The target was a DUF2116 family Zn-ribbon domain-containing protein from Bacteroidota, possibly represented by a single domain. Its site consisted mainly of β-strands and adjoining loops, with a mixture of charged, polar and hydrophobic side chains.

Target sequence: MPAAAEKVCLECGEAIVGRTDKRFCSDACRNLYHYHTNSAPINYVRNVVNALKRNRRILSELNTGPDGKTKVHRERLLEKGYSFMYHTNTHRTKAGNHYVFCFEQGYLELGENWFMLVRRDEYLGRAGDVKKD

The starting design was a helical minibinder of 93 residues: GDEENPNFDLEENVRRFDPILQRIKRNGRARVRAARAQGASEEEMRRAEAEVMEDMEAQVYVKLDEFVDRNNIEGSPEQFDRLYQRAMERVRQ

The two are predicted to dock like this:
Amino acid sequence: MPAAAEKVCLECGEAIVGRTDKRFCSDACRNLYHYHTNSAPINYVRNVVNALKRNRRILSELNTGPDGKTKVHRERLLEKGYSFMYHTNTHRTKAGNHYVFCFEQGYLELGENWFMLVRRDEYLGRAGDVKKD
Amino acid sequence: GDEENPNFDLEENVRRFDPILQRIKRNGRARVRAARAQGASEEEMRRAEAEVMEDMEAQVYVKLDEFVDRNNIEGSPEQFDRLYQRAMERVRQ
């Protein structure tokens, strides 16, 4: 059989017998191929979520200071595998300072590679102290 | 030239922040006492005191920033600078 005229299944690579417009040897292969094709965006989302969760954990573990504030050097974050590529949100204060958060754990850059770690509730005073009046 | 807020009261803001500032100072003094109790050398104590002071200043800066935001304190950059400078002077005393 001439190999140049042989079509193969896009998923499993086995020879396809039949019409020339057929791309899969079975419905199972067709379904699996489309699953793999769609999995790259799902894997990316999962990887970003995992990076954000890891970042949150690292900030939480390092932030042992009173009132949820701890000064750390940038190298402490990098040693633990912190990724500066990802965050969930930022906050700019009235005084112009820029805080970066992974969920409720965040930081302010202090300069010279120093960071102040903060927690959102304590930073915003929401640990049950918000007046409702 | 940013416009000053006539309702910004430097002395009132310093007074309202003072309990937070005093807690920072108490924690810093406790850290220095702990280092001394652990037998730190004179050189180690000088480094510890400098490190504690730098940490207290960073704490004041961030907690004052939270205080300003939490209480919706409006002011010009110069007014905030005066507030921050006053708090820094007090923590260093």
């Amino acid at each position: 059989m001439p190999a140049a005229a042989e079509k193969v299944c896009l998923e499993c690579g086995e020879a396809i017998v039949g019409r020339t417009d057929k791309r899969f040897c079975s419905d199972a292969c067709r379904n699996l191929y489309h699953y793999h094709t769609n999995s790259a965006p799902i894997n990316y989302v999962r990887n970003v979520v995992n990076a954000l969760k890891r970042n949150r954990r690292i900030l939480s573990e390092l932030n042992t200071g009173p009132d949820g504030k701890t000064k750390v050097h940038r190298e402490r974050l990098l040693e633990k595998g912190y990724s500066f590529m990802y965050h969930t949100n930022t906050h700019r204060t009235k005084a112009g300072n820029h805080y970066v958060f992974c969920f409720e754990q965040g930081y302010l850059e202090l300069g010279e590679n120093w960071f102040m770690l903060v927690r959102r509730d304590e930073y915003l005073g929401r640990a049950g102290d918000v007046k409702k009046d | 030239g940013d416009e000053e807020n006539p309702n910004f009261d430097l002395e009132e803001n310093v007074r309202r922040f003072d309990p937070i500032l005093q807690r920072i100072k108490r924690n810093g003094r406790a850290r220095v006492r702990a280092a001394r109790a652990q037998g730190a050398s004179e050189e180690e104590m000088r480094r510890a005191e400098a490190e504690v002071m730098e940490d207290m200043e960073a704490q004041v800066y961030v907690k004052l920033d939270e205080f300003v935001d939490r209480n919706n304190i409006e002011g010009s950059p110069e007014q905030f600078d005066r507030l921050y400078q006053r708090a820094m002077e007090r923590v260093r005393q």

All structures and binding effects described here were predicted by computation, and none was measured experimentally. Each candidate carried one or more binder mutations and was compared with the reference, the best design up to that point.

Mutating aspartate 55 to glycine, in helix 2, gave a candidate that ranked lower than the starting design. Asp55 had formed a salt bridge with target Lys71, and the mutant could not be placed reliably on the target. Loss of the charge pair, the flexibility of glycine within a helix, or both may have been responsible.

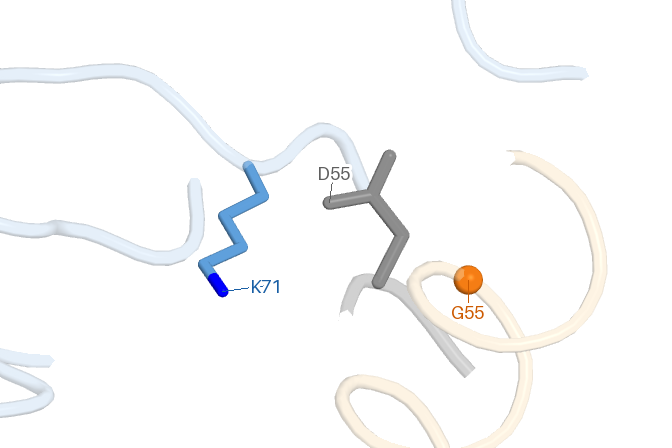
Aspartate 55 to glycine beside target Lys71, with the old side chain in gray, the new residue in orange and the target in blue. Each close-up shows one of several predicted models, with close polar atoms joined by dashes; the text goes by what most predictions agree on, which may be fewer bonds.

Arginine 70 to leucine, in the same helix, also ranked lower. Arg70 had no persistent partner on the target, so the contacts did not explain why the mutant's position became uncertain.

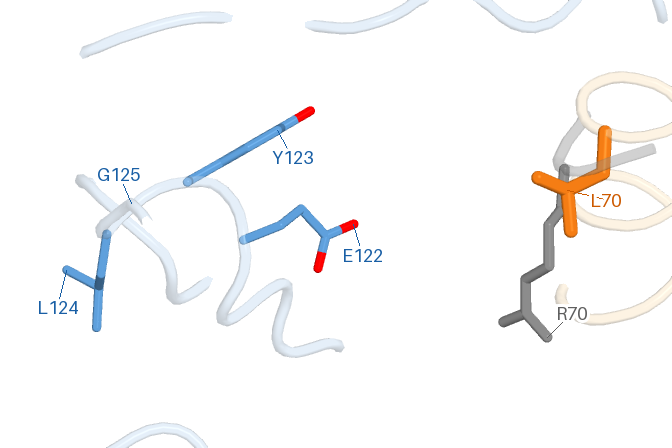
Arginine 70 to leucine, with target Glu122, Tyr123 and Leu124.

Changing aspartate 65 to glutamate lowered the ranking. From helix 2, Asp65 had lain against target Thr93, Asn97 and Tyr99 and hydrogen-bonded to each. Glutamate preserved the charge but gave no dependable complex, suggesting that its extra methylene group was a poor fit for this polar cluster.

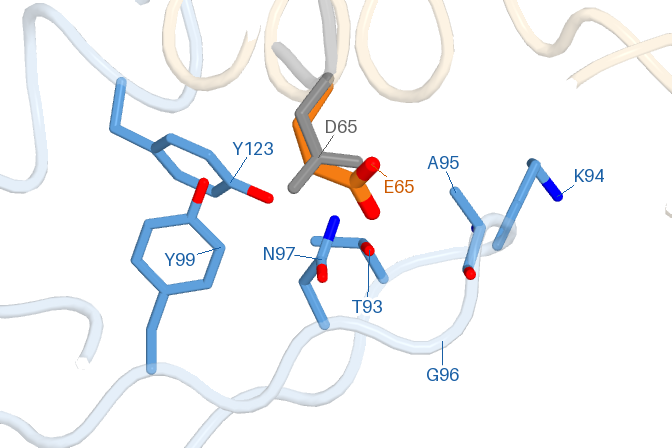
Aspartate 65 to glutamate, overlaid on the reference pose, with target Thr93, Asn97 and Tyr99.

The candidate with arginine 70 to glutamate ranked below the reference. As with leucine, no convincing binding mode emerged, and no lost contact accounted for this.

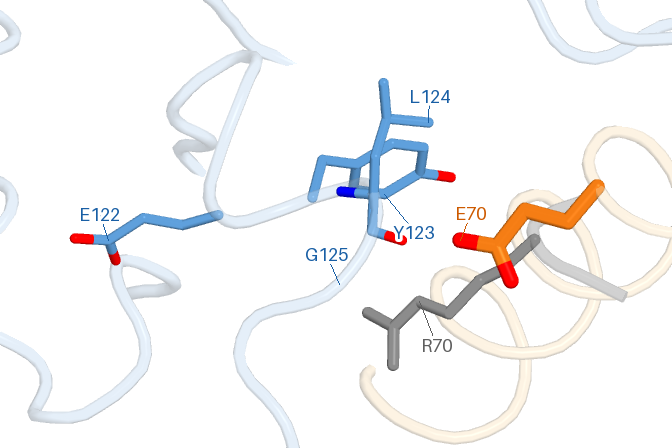
Arginine 70 to glutamate, with target Glu122, Tyr123 and Leu124.

Lysine 63 to glutamate, in helix 2, ranked far higher and became the reference. Lys63 had paired with target Asp67 while lying against the similarly charged target Lys69. Glu63 formed a salt bridge with Lys69 instead, despite the nearby negative charge of Asp67, and binder Asp69 gained a bridge to target Arg120. Removing a positive charge beside Lys69 plausibly explained much of the gain.

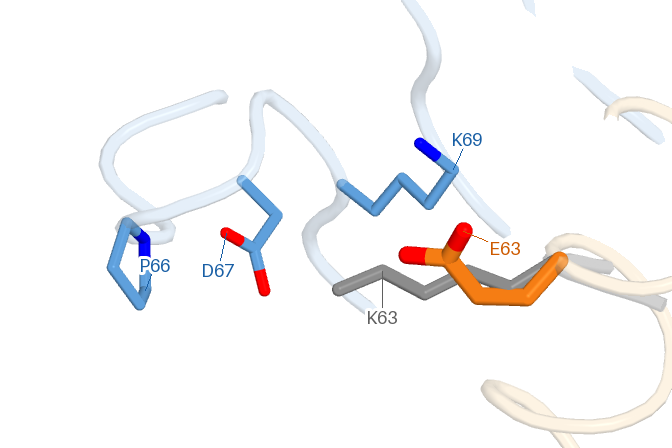
Lysine 63 to glutamate, with target Pro66, Asp67 and Lys69.

Together, glutamate 54 to glutamine and aspartate 65 to lysine ranked far lower than the new reference. Glu54, in helix 2, had only grazed target Lys71, whereas Asp65 had hydrogen-bonded to target Asn97 and Tyr99. The complex was no longer modelled with confidence. Charge reversal at position 65 was the likelier cause, although the mutations were not separated.

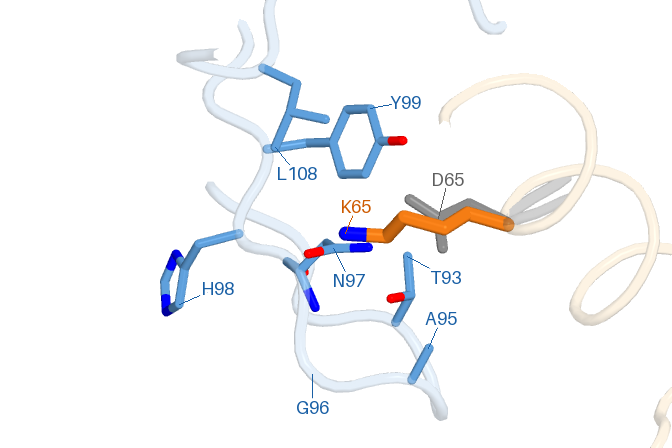
Aspartate 65 to lysine, overlaid on the reference pose, with target Thr93, Asn97 and Tyr99.

In helix 1, arginine 23 to glutamine ranked lower. Arg23 had rested against target Asp67 in a salt bridge, while the shorter, neutral glutamine made no lasting contact. Binder Phe80 gained packing with target Ala95, but binder Asp69 lost its bridge to target Arg120. A positive partner for Asp67 thus appeared useful.

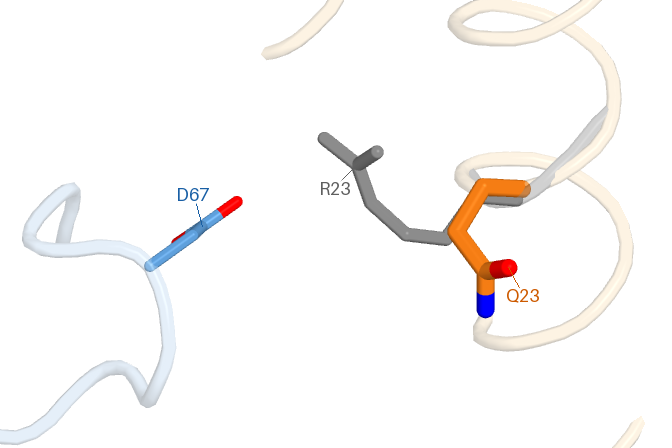
Arginine 23 to glutamine, with target Asp67.

Aspartate 65 to tryptophan ranked far below the reference. The mutation removed the carboxylate that had accepted hydrogen bonds from target Asn97 and Tyr99, and the binder had no well-defined placement. The bulky indole probably could not fit where aspartate had.

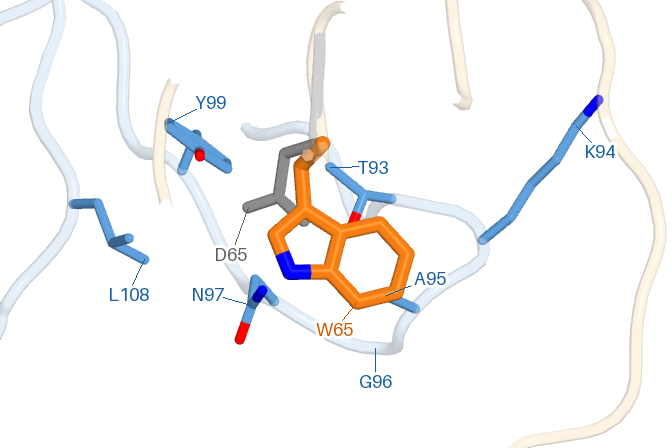
Aspartate 65 to tryptophan, overlaid on the reference pose, with target Thr93, Asn97 and Tyr99.

Phenylalanine 80 to tyrosine, in helix 3, ranked higher and was carried forward with Glu63. Phe80 had only brushed target Lys94, whereas Tyr80 settled against both Lys94 and Ala95. Closer contact with this target loop seemed to outweigh the loss of the bridge between binder Asp69 and target Arg120.

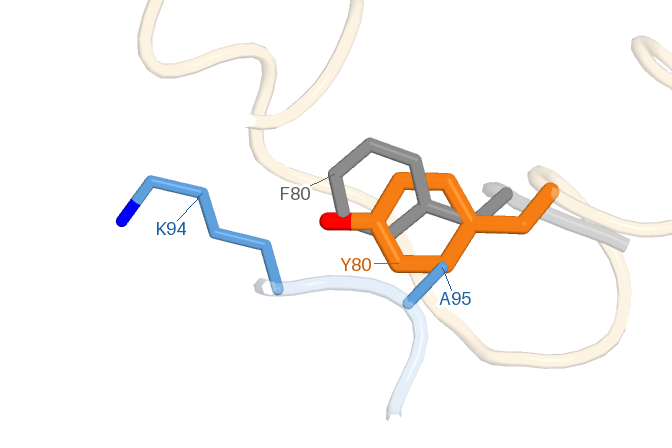
Phenylalanine 80 to tyrosine, with target Lys94 and Ala95.

A mutation of tyrosine 61 to glutamate, in helix 2, lowered the ranking. Glu61 kept a hydrogen bond to target Asn97 but lacked the ring's packing against Asn97 and Leu108. Binder Asp69 and Asn72 also lost contacts around target Thr93 and Lys94, while binder Ala58 and Tyr84 gained packing with target Leu110 and Ala95, respectively. The hydrogen bond was apparently no substitute for the aromatic surface.

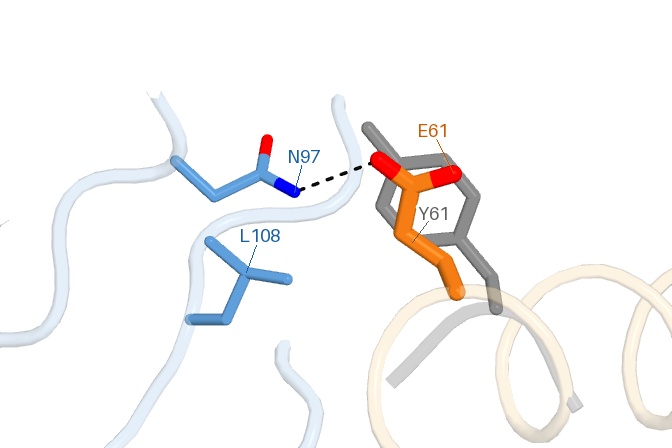
Tyrosine 61 to glutamate, with target Asn97 and Leu108.

At the neighbouring position, valine 62 to phenylalanine ranked far lower. Val62 had nestled among target Lys69, Tyr99 and Met116. No reliable arrangement was found for the mutant, suggesting that this space was too small for a phenyl ring.

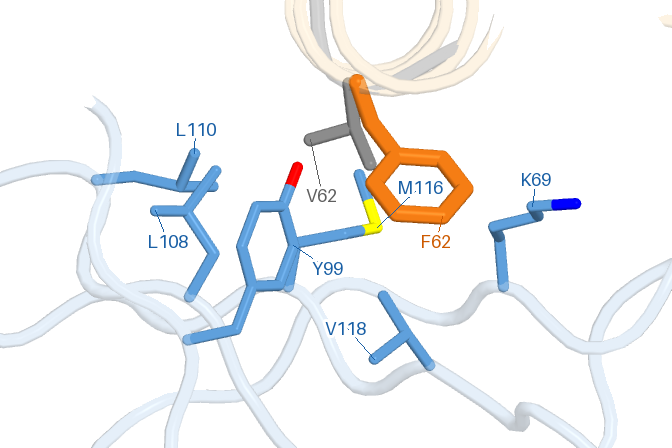
Valine 62 to phenylalanine, with target Lys69, Tyr99 and Met116.

The candidate carrying aspartate 69 to glutamate, in helix 2, ranked lower. A hydrogen bond to target His91 survived, but packing against target Thr93 and a hydrogen bond to the Lys94 backbone did not. Binder Asn72 and Glu74 also lost their packing with Lys94. New contacts, including a salt bridge from binder Glu54 to target Lys71, did not compensate. The shorter acid seemed better matched to the loop.

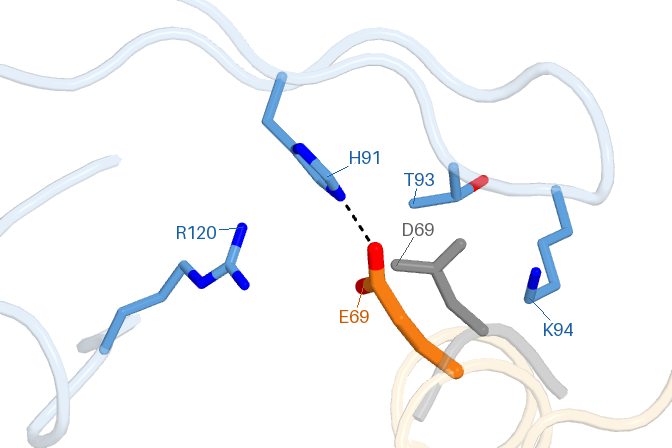
Aspartate 69 to glutamate, with target His91, Thr93, Lys94 and Arg120.

Glutamate 12 to leucine left the ranking essentially unchanged and was not retained. Neither side chain at this helix 1 position engaged the target consistently.

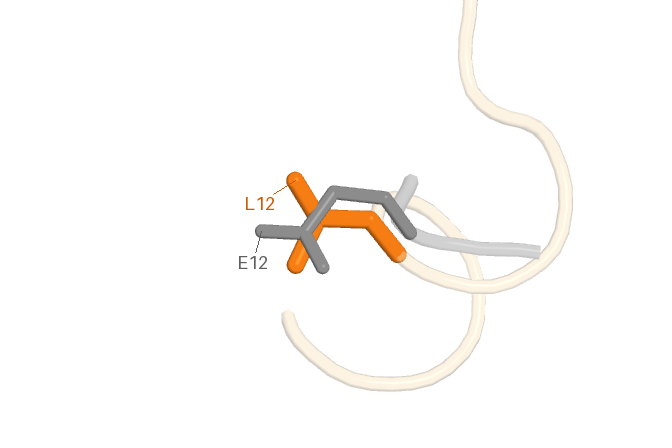
Glutamate 12 to leucine, with no target residue near enough to be drawn.

Combining glutamine 59 to leucine with tyrosine 61 to phenylalanine ranked higher, and both mutations entered the reference. Gln59, in helix 2, had made only glancing contact with target Asp67, Lys69 and Met116, whereas Leu59 packed against Lys69 and Met116. Phe61 gave up the hydrogen bond to target Asn97 but stayed against Asn97 and Leu108. Better nonpolar contact with the strands was a plausible explanation, although neither mutation could be credited alone.

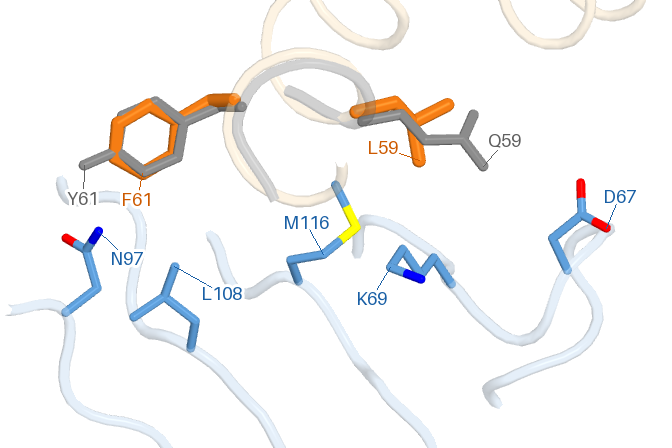
Glutamine 59 to leucine and tyrosine 61 to phenylalanine, with target Lys69, Asn97, Leu108 and Met116.

Pairing aspartate 65 to glutamine with arginine 70 to proline ranked far lower. In the reference, Asp65 hydrogen-bonded to target Thr93, Asn97 and Tyr99, and Arg70 now bridged to target Glu122 while lying near the like-charged target Arg120. The mutant could not be positioned with confidence. Lost polar contacts and distortion of helix 2 by proline may each have contributed.

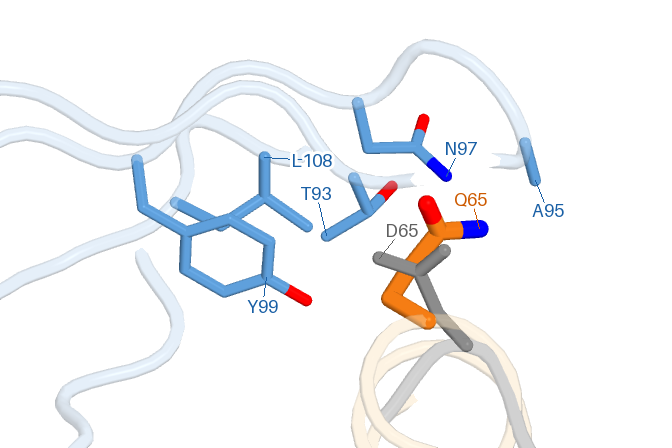
Aspartate 65 to glutamine, overlaid on the reference pose, with target Thr93, Asn97 and Tyr99.

In the loop after helix 2, asparagine 72 to aspartate ranked about level with the reference and was not kept. Asp72 preserved the packing against target Lys94 and added a salt bridge. This may have offered little because binder Glu74 already paired with that lysine.

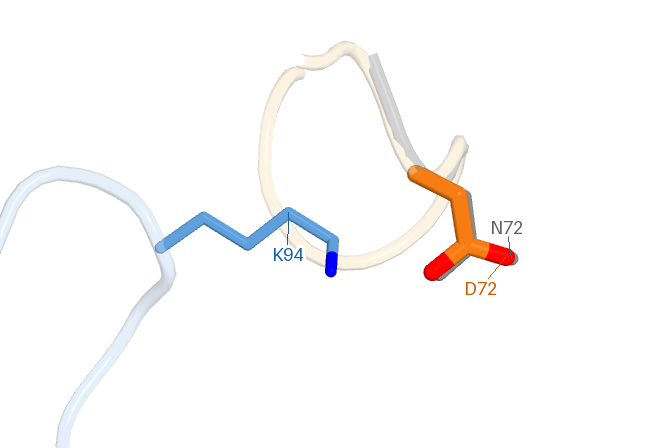
Asparagine 72 to aspartate, with target Lys94.

Glutamate 63 to tryptophan made little difference to the ranking, so Glu63 stayed. Trp63 lay against target Asp67 and Lys69, with neither the bridge to Lys69 nor the like charge beside Asp67, and binder Asp65 gained packing with target Tyr99. This supported the inference that removing lysine from position 63 mattered more than forming a salt bridge there.

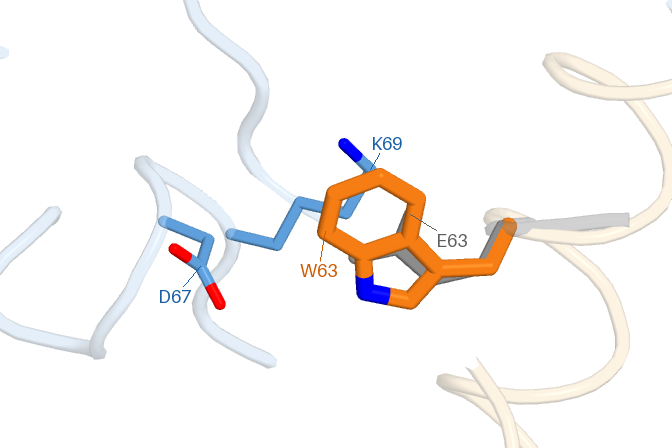
Glutamate 63 to tryptophan, with target Asp67 and Lys69.

Valine 62 to phenylalanine together with arginine 70 to tyrosine ranked far lower. Val62 had packed against target Lys69 and Met116, and Arg70 had paired with target Glu122; the mutant gave no trustworthy complex. Phe62 alone had already caused a large drop, so the effect of Tyr70 remained unresolved.

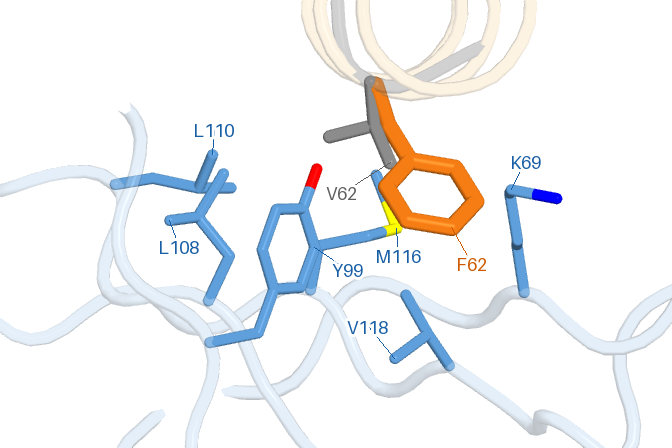
Valine 62 to phenylalanine, overlaid on the reference pose, with target Lys69, Tyr99 and Met116.

The best design overall carried glutamine 59 to leucine, tyrosine 61 to phenylalanine, lysine 63 to glutamate and phenylalanine 80 to tyrosine. It ranked far higher than the starting design, and its interface was predicted with confidence.

Final sequence: GDEENPNFDLEENVRRFDPILQRIKRNGRARVRAARAQGASEEEMRRAEAEVMEDMEALVFVELDEFVDRNNIEGSPEQYDRLYQRAMERVRQ

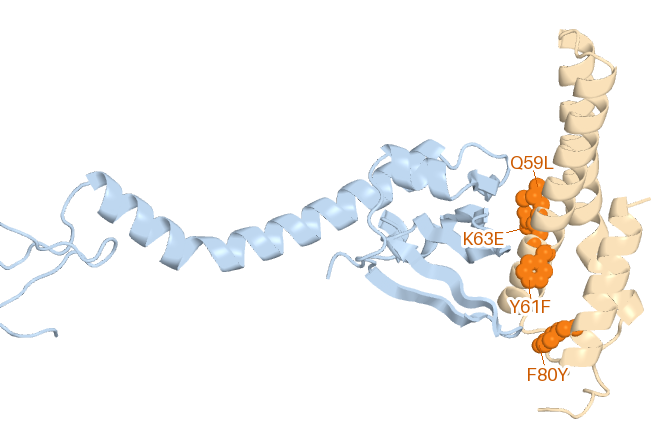
The final complex, with the target in pale blue, the binder in pale orange and side chains that differed from the start as orange spheres.

Overall, the predictions favored an interface carried by binder helix 2, with short acidic side chains at positions 65 and 69: Asp65 for target Thr93, Asn97 and Tyr99, and Asp69 for target His91 and the Lys94 backbone. Over target Leu108 and Met116, they favored a compact Val62 and an aromatic ring at 61, best as Phe61 combined with Leu59. Glutamate or tryptophan suited position 63, beside target Lys69. Around this core, they favored binder Arg23 opposite target Asp67, binder Asp55 opposite target Lys71, and binder Tyr80 against the target loop at Ala95. They disfavored lysine at binder position 63, a bulky ring at 62, glutamate at 61 and longer side chains at 65 or 69. Replacing Arg70 was also disfavored, for reasons the contacts left unclear.